# Mutating a minibinder against an oyster C-type lectin

The target is a C-type lectin domain-containing protein from Ostreidae.

Target sequence: MNGEKNYFGLFFVILAILQTASGHNCYHGWAPYKSHCYYLSTTEVTLKEALEACYNMRADLLEVKDRMEERWLELQFKIRGYVHGVWLGYSDLLQENQFLTISNAEPLNYKHWNSGEPSNTNGREHCVGYSMGTKNWNDCYCTGKLNYVCKK

Starting minibinder: MTIKEKIIDIIKIIWYLLLVLDSGEYPAKEVKKALRKAGKDLKKAIDEYKDNPEDKKRFEKFLKYIEKIAQ

Predicted structure:
């Protein structure tokens, strides 16, 4: 029975605690990635309904920061069996062809539009979805129904 | 609640109202009335905001678009 073995084991426990303390804790039902928590919906809803759901959860509708976040999200979508697409927190409802973030009305930084998008078909596609089929972004009707993700 | 947080909350409410207007589910006149009220609240908060000039310009541009949409 060796006190030095206890100190050595305690060191690894402290490291594990520090890593979990620096890791992100999320509410039950939310998925952690880096410094954020994500609620991935089980239902398809309109963008209005998605925005309301995220607001009620004290979160923002998903805005994709970079390619690495998007690739992690794509895995989450696939695991959950998403079939059509996922709302993104962007819209040009204020001014045609000028997409802004819904969270704070900023221009978009990272973009992953499908070729030829945004098309603004018939001047009525003011909302943005990630398409499961093309694995990139399309503008779409805000009254369509897609899965949604809240991020906090 | 900071002034910036208040501005952001009003912006989110305005997006919700814009989506209601776009859907046609509710009388446009009543939605535009709500937008005008939210726009006045936003203007008061923006006028009080002093922290970041670039954010203030962005919020003021957002307000201008809402005033056009709401008449």
């Amino acid at each position: 029975m060796n006190g030095e073995k206890n100190y050595f084991g305690l060191f690894f426990v402290i490291l594990a605690i520090l890593q979990t303390a620096s890791g992100h804790n999320c509410y039950h039902g939310w998925a952690p990635y880096k410094s954020h928590c994500y609620y991935l919906s089980t239902t398809e809803v309109t963008l209005k309904e998605a925005l309301e759901a995220c607001y009620n959860m004290r979160a923002d509708l998903l805005e994709v920061k970079d390619r690495m976040e998007e690739r992690w999200l794509e895995l989450q979508f696939k695991i959950r069996g998403y079939v059509h697409g996922v709302w993104l927190g962007y819209s040009d409802l204020l001014q045609e062809n000028q997409f802004l973030t819904i969270s704070n009305a900023e221009p978009l930084n990272y973009k992953h539009w499908n070729s030829g998008e945004p098309s603004n078909t018939n001047g009525r596609e003011h909302c943005v979805g990630y398409s499961m089929g093309t694995k990139n972004w399309n503008d779409c009707y805000c009254t369509g129904k897609l899965n949604y993700v809240c991020k906090k | 609640m900071t002034i910036k947080e208040k501005i952001i909350d009003i912006i989110k409410i305005i997006w919700y109202l814009l989506l209601v207007l776009d859907s046609g589910e509710y009388p446009a006149k009543e939605v535009k009335k709500a937008l005008r009220k939210a726009g006045k609240d936003l203007k008061k908060a923006i006028d009080e905001y002093k922290d970041n000039p670039e954010d203030k310009k962005r919020f003021e541009k957002f307000l201008k678009y809402i005033e056009k949409i709401a008449q």

All structures and outcomes described here come from computation, and none from experimental measurement.

## D9E, R58L and F62I

With D9E, R58L and F62I, the modelled interface deteriorates sharply. On the binder's first helix, E9 gains a hydrogen bond to target Y55. On the third helix, however, L58 cannot keep arginine's salt bridge to target E106 or its hydrogen bond to the N104 backbone, and I62 falls short of target L94. These losses plausibly outweigh the gain, and the starting sequence remains the working design.

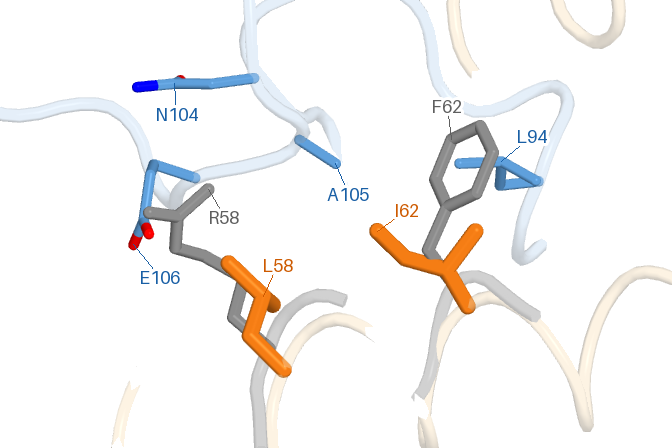
R58L and F62I beside target L94, N104, A105 and E106, with old side chains in gray, new ones in orange and target residues in blue. In every panel, a dashed line is a polar contact in that particular model; only those that persist from model to model count as bonds in the text.

## K12L, R58L and Y65L

Combining K12L, R58L and Y65L is predicted to impair binding severely. The variant has no reliable placement on the target, so its contacts cannot be read. In the working design, K12 and R58 pair with target D60 and E106, while Y65 lies against target L94 and Q95. Removing both salt bridges is a likely cause, though no mutation is tested alone.

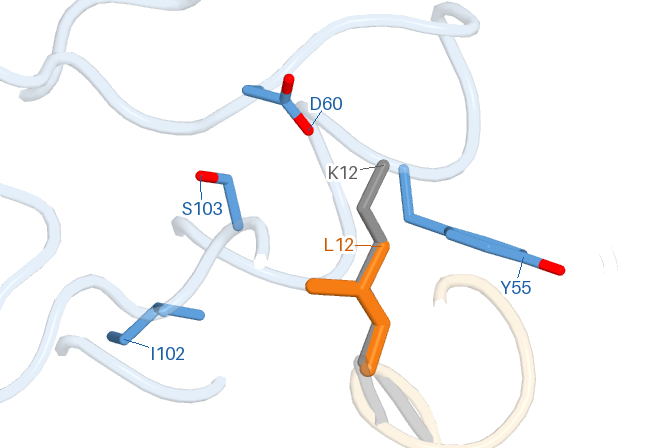
K12L, with the variant superimposed on the earlier design's pose, near target Y55, D60, I102 and S103.

## K12H, L19T and K61L

The variant carrying K12H, L19T and K61L scores below the working design. H12 still meets target Y55 but forms no salt bridge with D60. Binder L19 sits among target L47, K48, L93 and C142, a largely nonpolar patch that the smaller, polar threonine only grazes. Position 61 has little contact either way, so the other two mutations are the likelier causes.

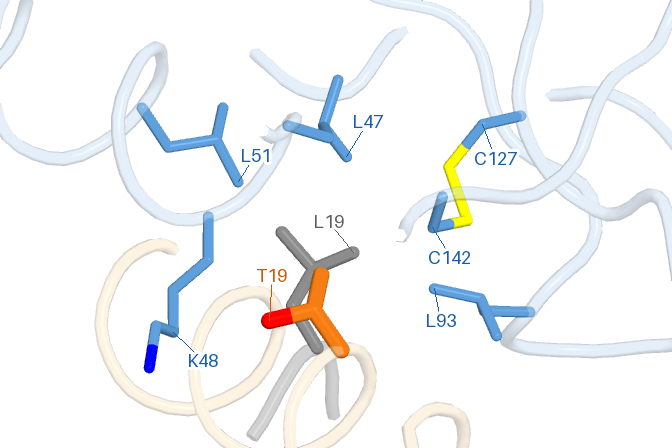
L19T among target L47, K48, L51, L93, C127 and C142.

## S23K

On its own, S23K is predicted to weaken binding greatly. Serine on the first helix only brushes target T143, whereas lysine rests against it, and binder V20 loses touch with target K48. These small shifts do not account for so large an effect.

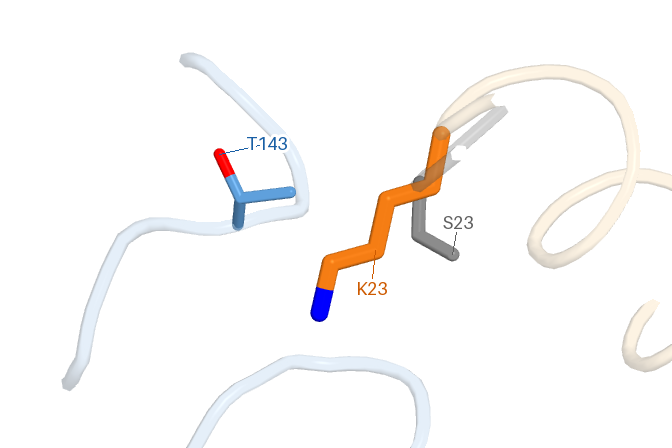
S23K next to target T143.

## V20Y

V20Y leaves the modelled interface about as good as before and is not adopted. Tyrosine lies against target K48 just as valine does, while binder K12 slips away from target Y55. Extra bulk at position 20 appears to be tolerated without being useful.

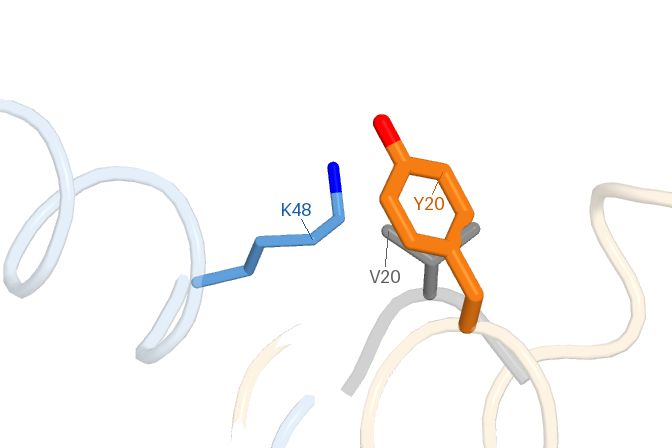
V20Y next to target K48.

## I11F and L18V

The pairing of I11F with L18V is inferior by the score. F11 only skims target S103 and N104, and the shorter V18 still reaches target L93. Binder Y65 gains target L100, but I8, W15 and V20 lose their respective contacts with target N104, L100 and K48. The first helix may therefore sit less snugly.

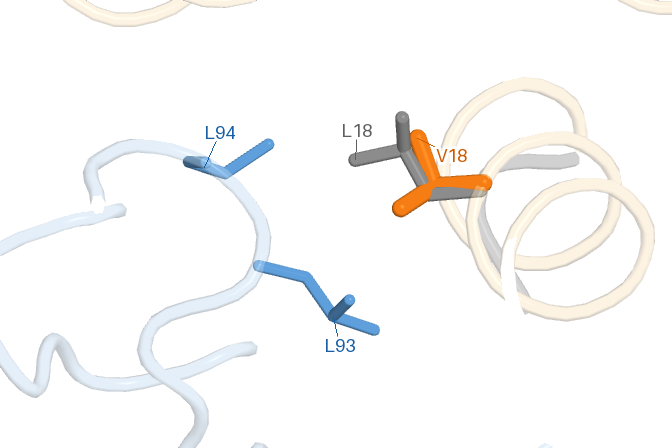
L18V beside target L93 and L94.

## E25R and F62W

E25R together with F62W is predicted to weaken binding. W62 keeps phenylalanine's contacts with target L94 and A105 and adds a hydrogen bond to Q95. In the binder's loop, E25 lies at the edge of target K48, whereas R25 finds no lasting partner. Reversing the charge near that lysine could be unfavorable, but the contacts offer no clear explanation.

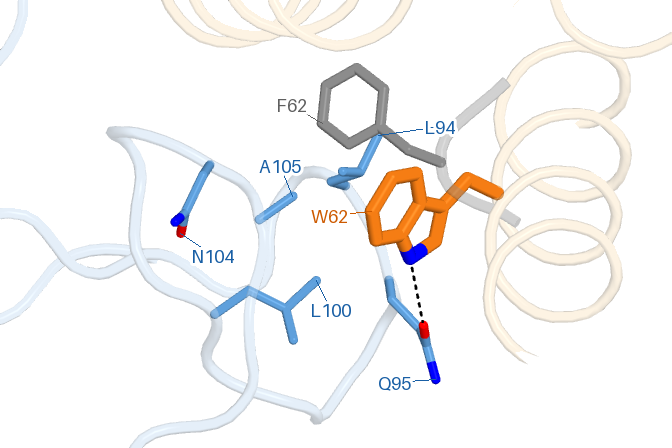
F62W among target L94, Q95, L100, N104 and A105.

## L19D and I66V

With L19D and I66V, the variant scores far below the working design. No dependable bound arrangement emerges. Aspartate would bring a charge into the patch around target L47 and L93, where shedding its water would be costly, and valine shortens a side chain that touches target L94. Taken with the L19T variant, this suggests that position 19 needs a hydrophobic residue.

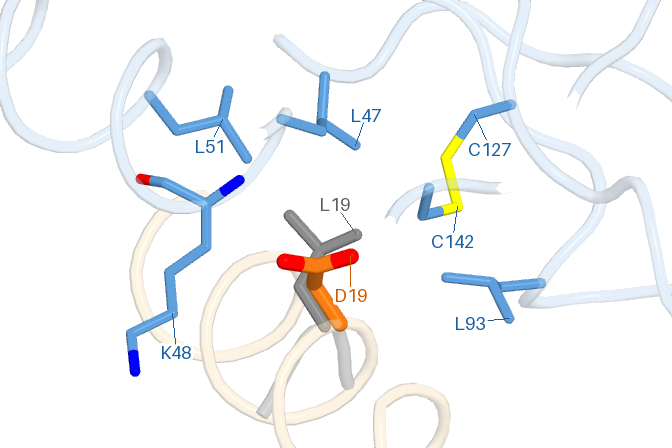
L19D among target L47, K48, L51, L93, C127 and C142.

## I11P

The modelled interface deteriorates with I11P. Isoleucine has only a glancing contact with target I102, and proline has no steady one. Binder D9 and R58 gain some packing, but I8, W15 and V20 lose the same contacts as in the I11F variant. Proline lacks the backbone NH that a helix needs for hydrogen bonding, so it may distort the first helix.

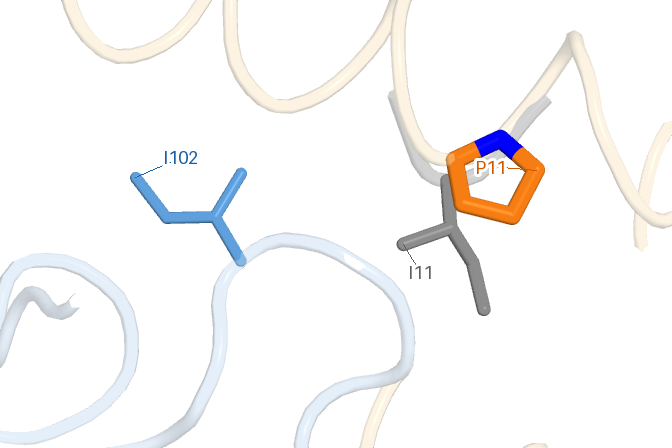
I11P near target I102.

## I8Y

I8Y is predicted to strengthen binding, and the variant becomes the working design. Tyrosine meets the same target residue as isoleucine, N104, while binder I11 comes into contact with target A105. A flat ring may cover the asparagine's amide better than a branched chain does, helping this end of the helix settle against the target loop.

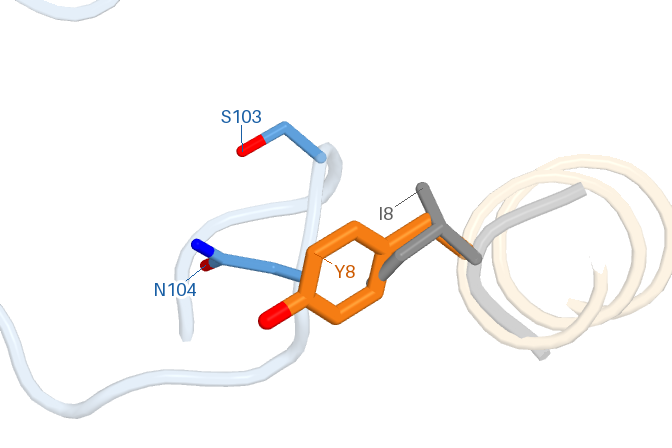
I8Y beside target S103 and N104.

## Y8H

Y8H scores about level with the working design, so tyrosine stays. Histidine also rests on target N104, consistent with either ring serving here. Binder I11 gains contact with N104, while binder D55 comes near the like-charged target E106, and these effects may offset each other.

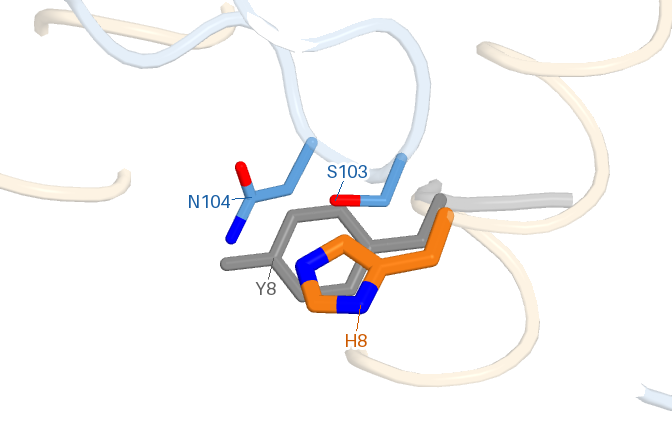
Y8H beside target S103 and N104.

## W15Y and Y65L

The variant with W15Y and Y65L is superior by the score, and both mutations are carried forward. W15 touches target S91, L94, L100 and I102 and hydrogen-bonds to the I102 backbone, whereas Y15 keeps only the packing against I102. L65 retains target L94 but gives up tyrosine's contact and hydrogen bond with Q95. Binder I11 gains target N104, and binder D55 approaches target E106.

These mostly reduced contacts do not explain the gain, although smaller side chains might let the helices seat more comfortably. Y65L is evidently acceptable in this setting, which points toward K12L and R58L as the trouble in the earlier variant containing it.

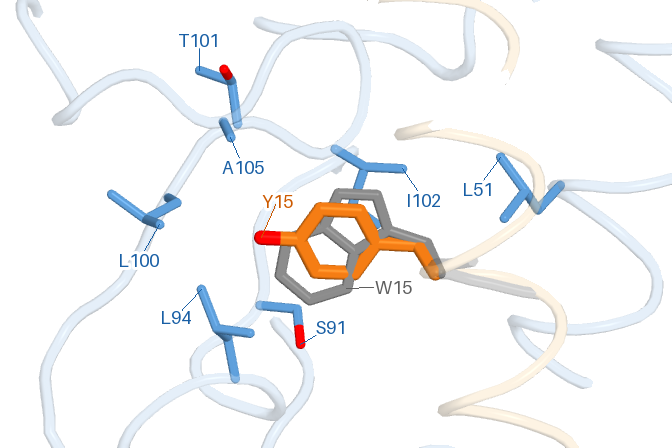
W15Y among target L51, S91, L94, L100, T101, I102 and A105.

## Y16I, V20E and F62R

With Y16I, V20E and F62R, the modelled interface improves, and all three enter the working design. Where Y16 meets target K48 and E52, I16 lies against K48, L51 and Y55, a more hydrophobic stretch of the same helix. E20 turns valine's nonpolar contact with target K48 into a salt bridge. R62 keeps target L94 and A105, adds L100 and hydrogen-bonds to the A105 backbone, as suits a long nonpolar stem with a polar tip.

Elsewhere, binder K12 gains target Y55, binder L18 gains target L94, and binder D55 moves away from target E106, although R58 loses its hydrogen bonds to the target backbone. Any of the three mutations could contribute to the improvement.

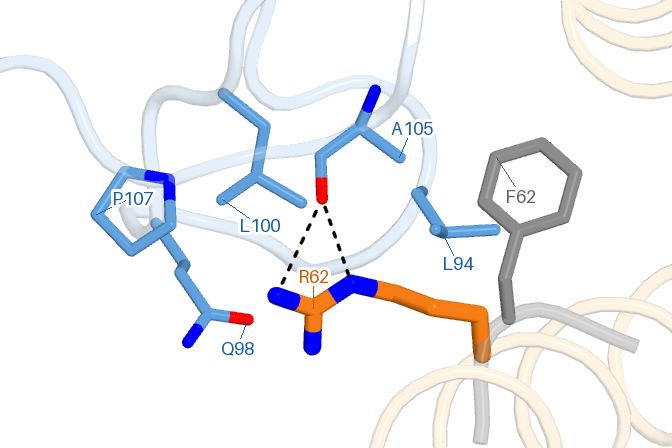
F62R among target L94, Q98, L100, A105 and P107.

## K12L and D22P

Introducing K12L and D22P is predicted to impair binding greatly. L12 finds hydrophobic partners in target L51 and Y55 but forfeits S103 and the salt bridge to D60. P22 loses aspartate's contact with target L93 and may disturb the end of the first helix. Every variant that replaces K12 fares worse, which suggests that its charge matters, though each carries other mutations too.

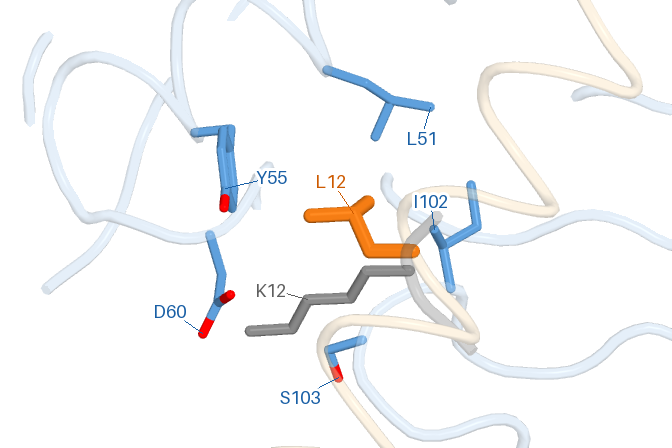
K12L near target L51, Y55, D60, I102 and S103.

## E20Q, R62M and I69W

The combination of E20Q, R62M and I69W scores below the working design. Neutral Q20 touches target K48 without a salt bridge. M62 keeps target L94 but loses L100, A105 and the backbone hydrogen bond. W69 trades isoleucine's packing against target L94 for hydrogen bonds to the L93 and L94 backbone, apparently too little compensation. The result supports E20 and R62 without separating their roles.

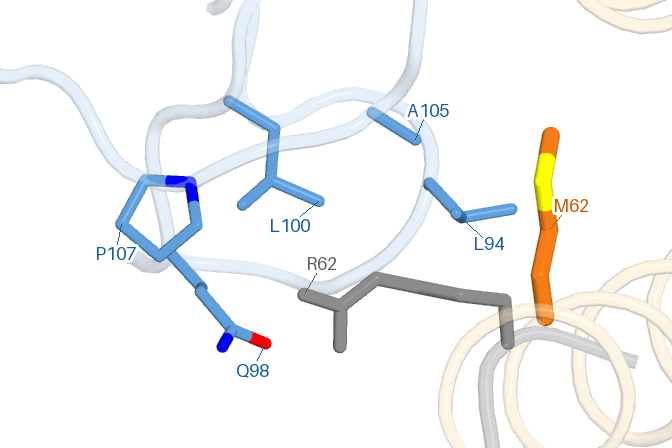
R62M among target L94, Q98, L100, A105 and P107.

## L18K

L18K is far inferior by the score. Leucine contacts both target L93 and L94, while lysine keeps only L93 and brings a charge to a hydrophobic surface. The first helix also seems to shift: binder D9 and I13 engage target Y55, while K12, I16 and D22 lose target Y55, K48 and L93, respectively. Alongside the L18V variant, this suggests that both leucine's reach and its nonpolar character count.

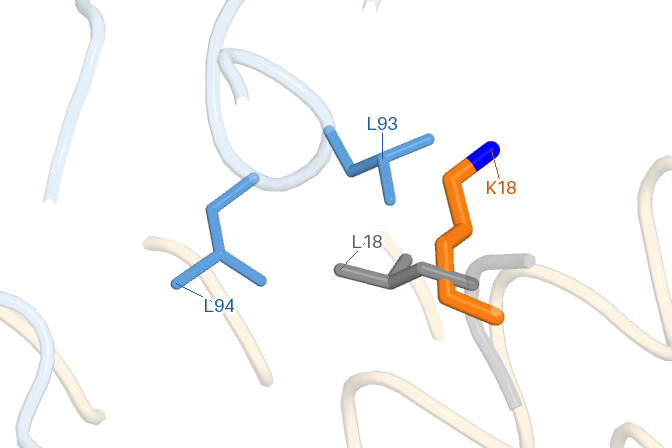
L18K beside target L93 and L94.

## The resulting design

The best design carries I8Y, W15Y, Y16I, V20E, F62R and Y65L. It scores far above the starting minibinder, and its interface is predicted with confidence.

Final sequence: MTIKEKIYDIIKIIYILLLELDSGEYPAKEVKKALRKAGKDLKKAIDEYKDNPEDKKRFEKRLKLIEKIAQ

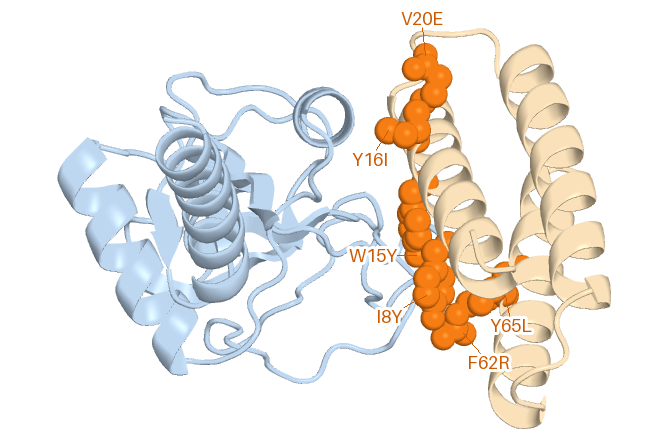
The final complex, with the target in pale blue, the binder in pale orange and side chains that differ from the start as orange spheres.

## What the target asks of a binder

The predictions favor a hydrophobic center built around target L93 and L94. Binder L18 contacts both, L65, I66 and I69 gather around L94, and L19 links L93 to target L47, K48 and C142. Nearby, the favored design has isoleucine at position 16 against target L51 and Y55, and tyrosine at position 15 against target I102 and A105.

Around this center, the models prefer complementary charges: binder K12 for target D60, E20 for target K48 and R58 for target E106. Arginine at position 62 combines nonpolar contact with a hydrogen bond to the target backbone, and a tyrosine or histidine ring at position 8 suits target N104. Of the adopted mutations, only I8Y is shown to help on its own.

The predictions argue against polar or shorter side chains at binder positions 18 and 19, removal of the salt bridges, proline in the first helix and lysine at position 23. Added bulk or an extra hydrogen bond does not by itself ensure stronger predicted binding.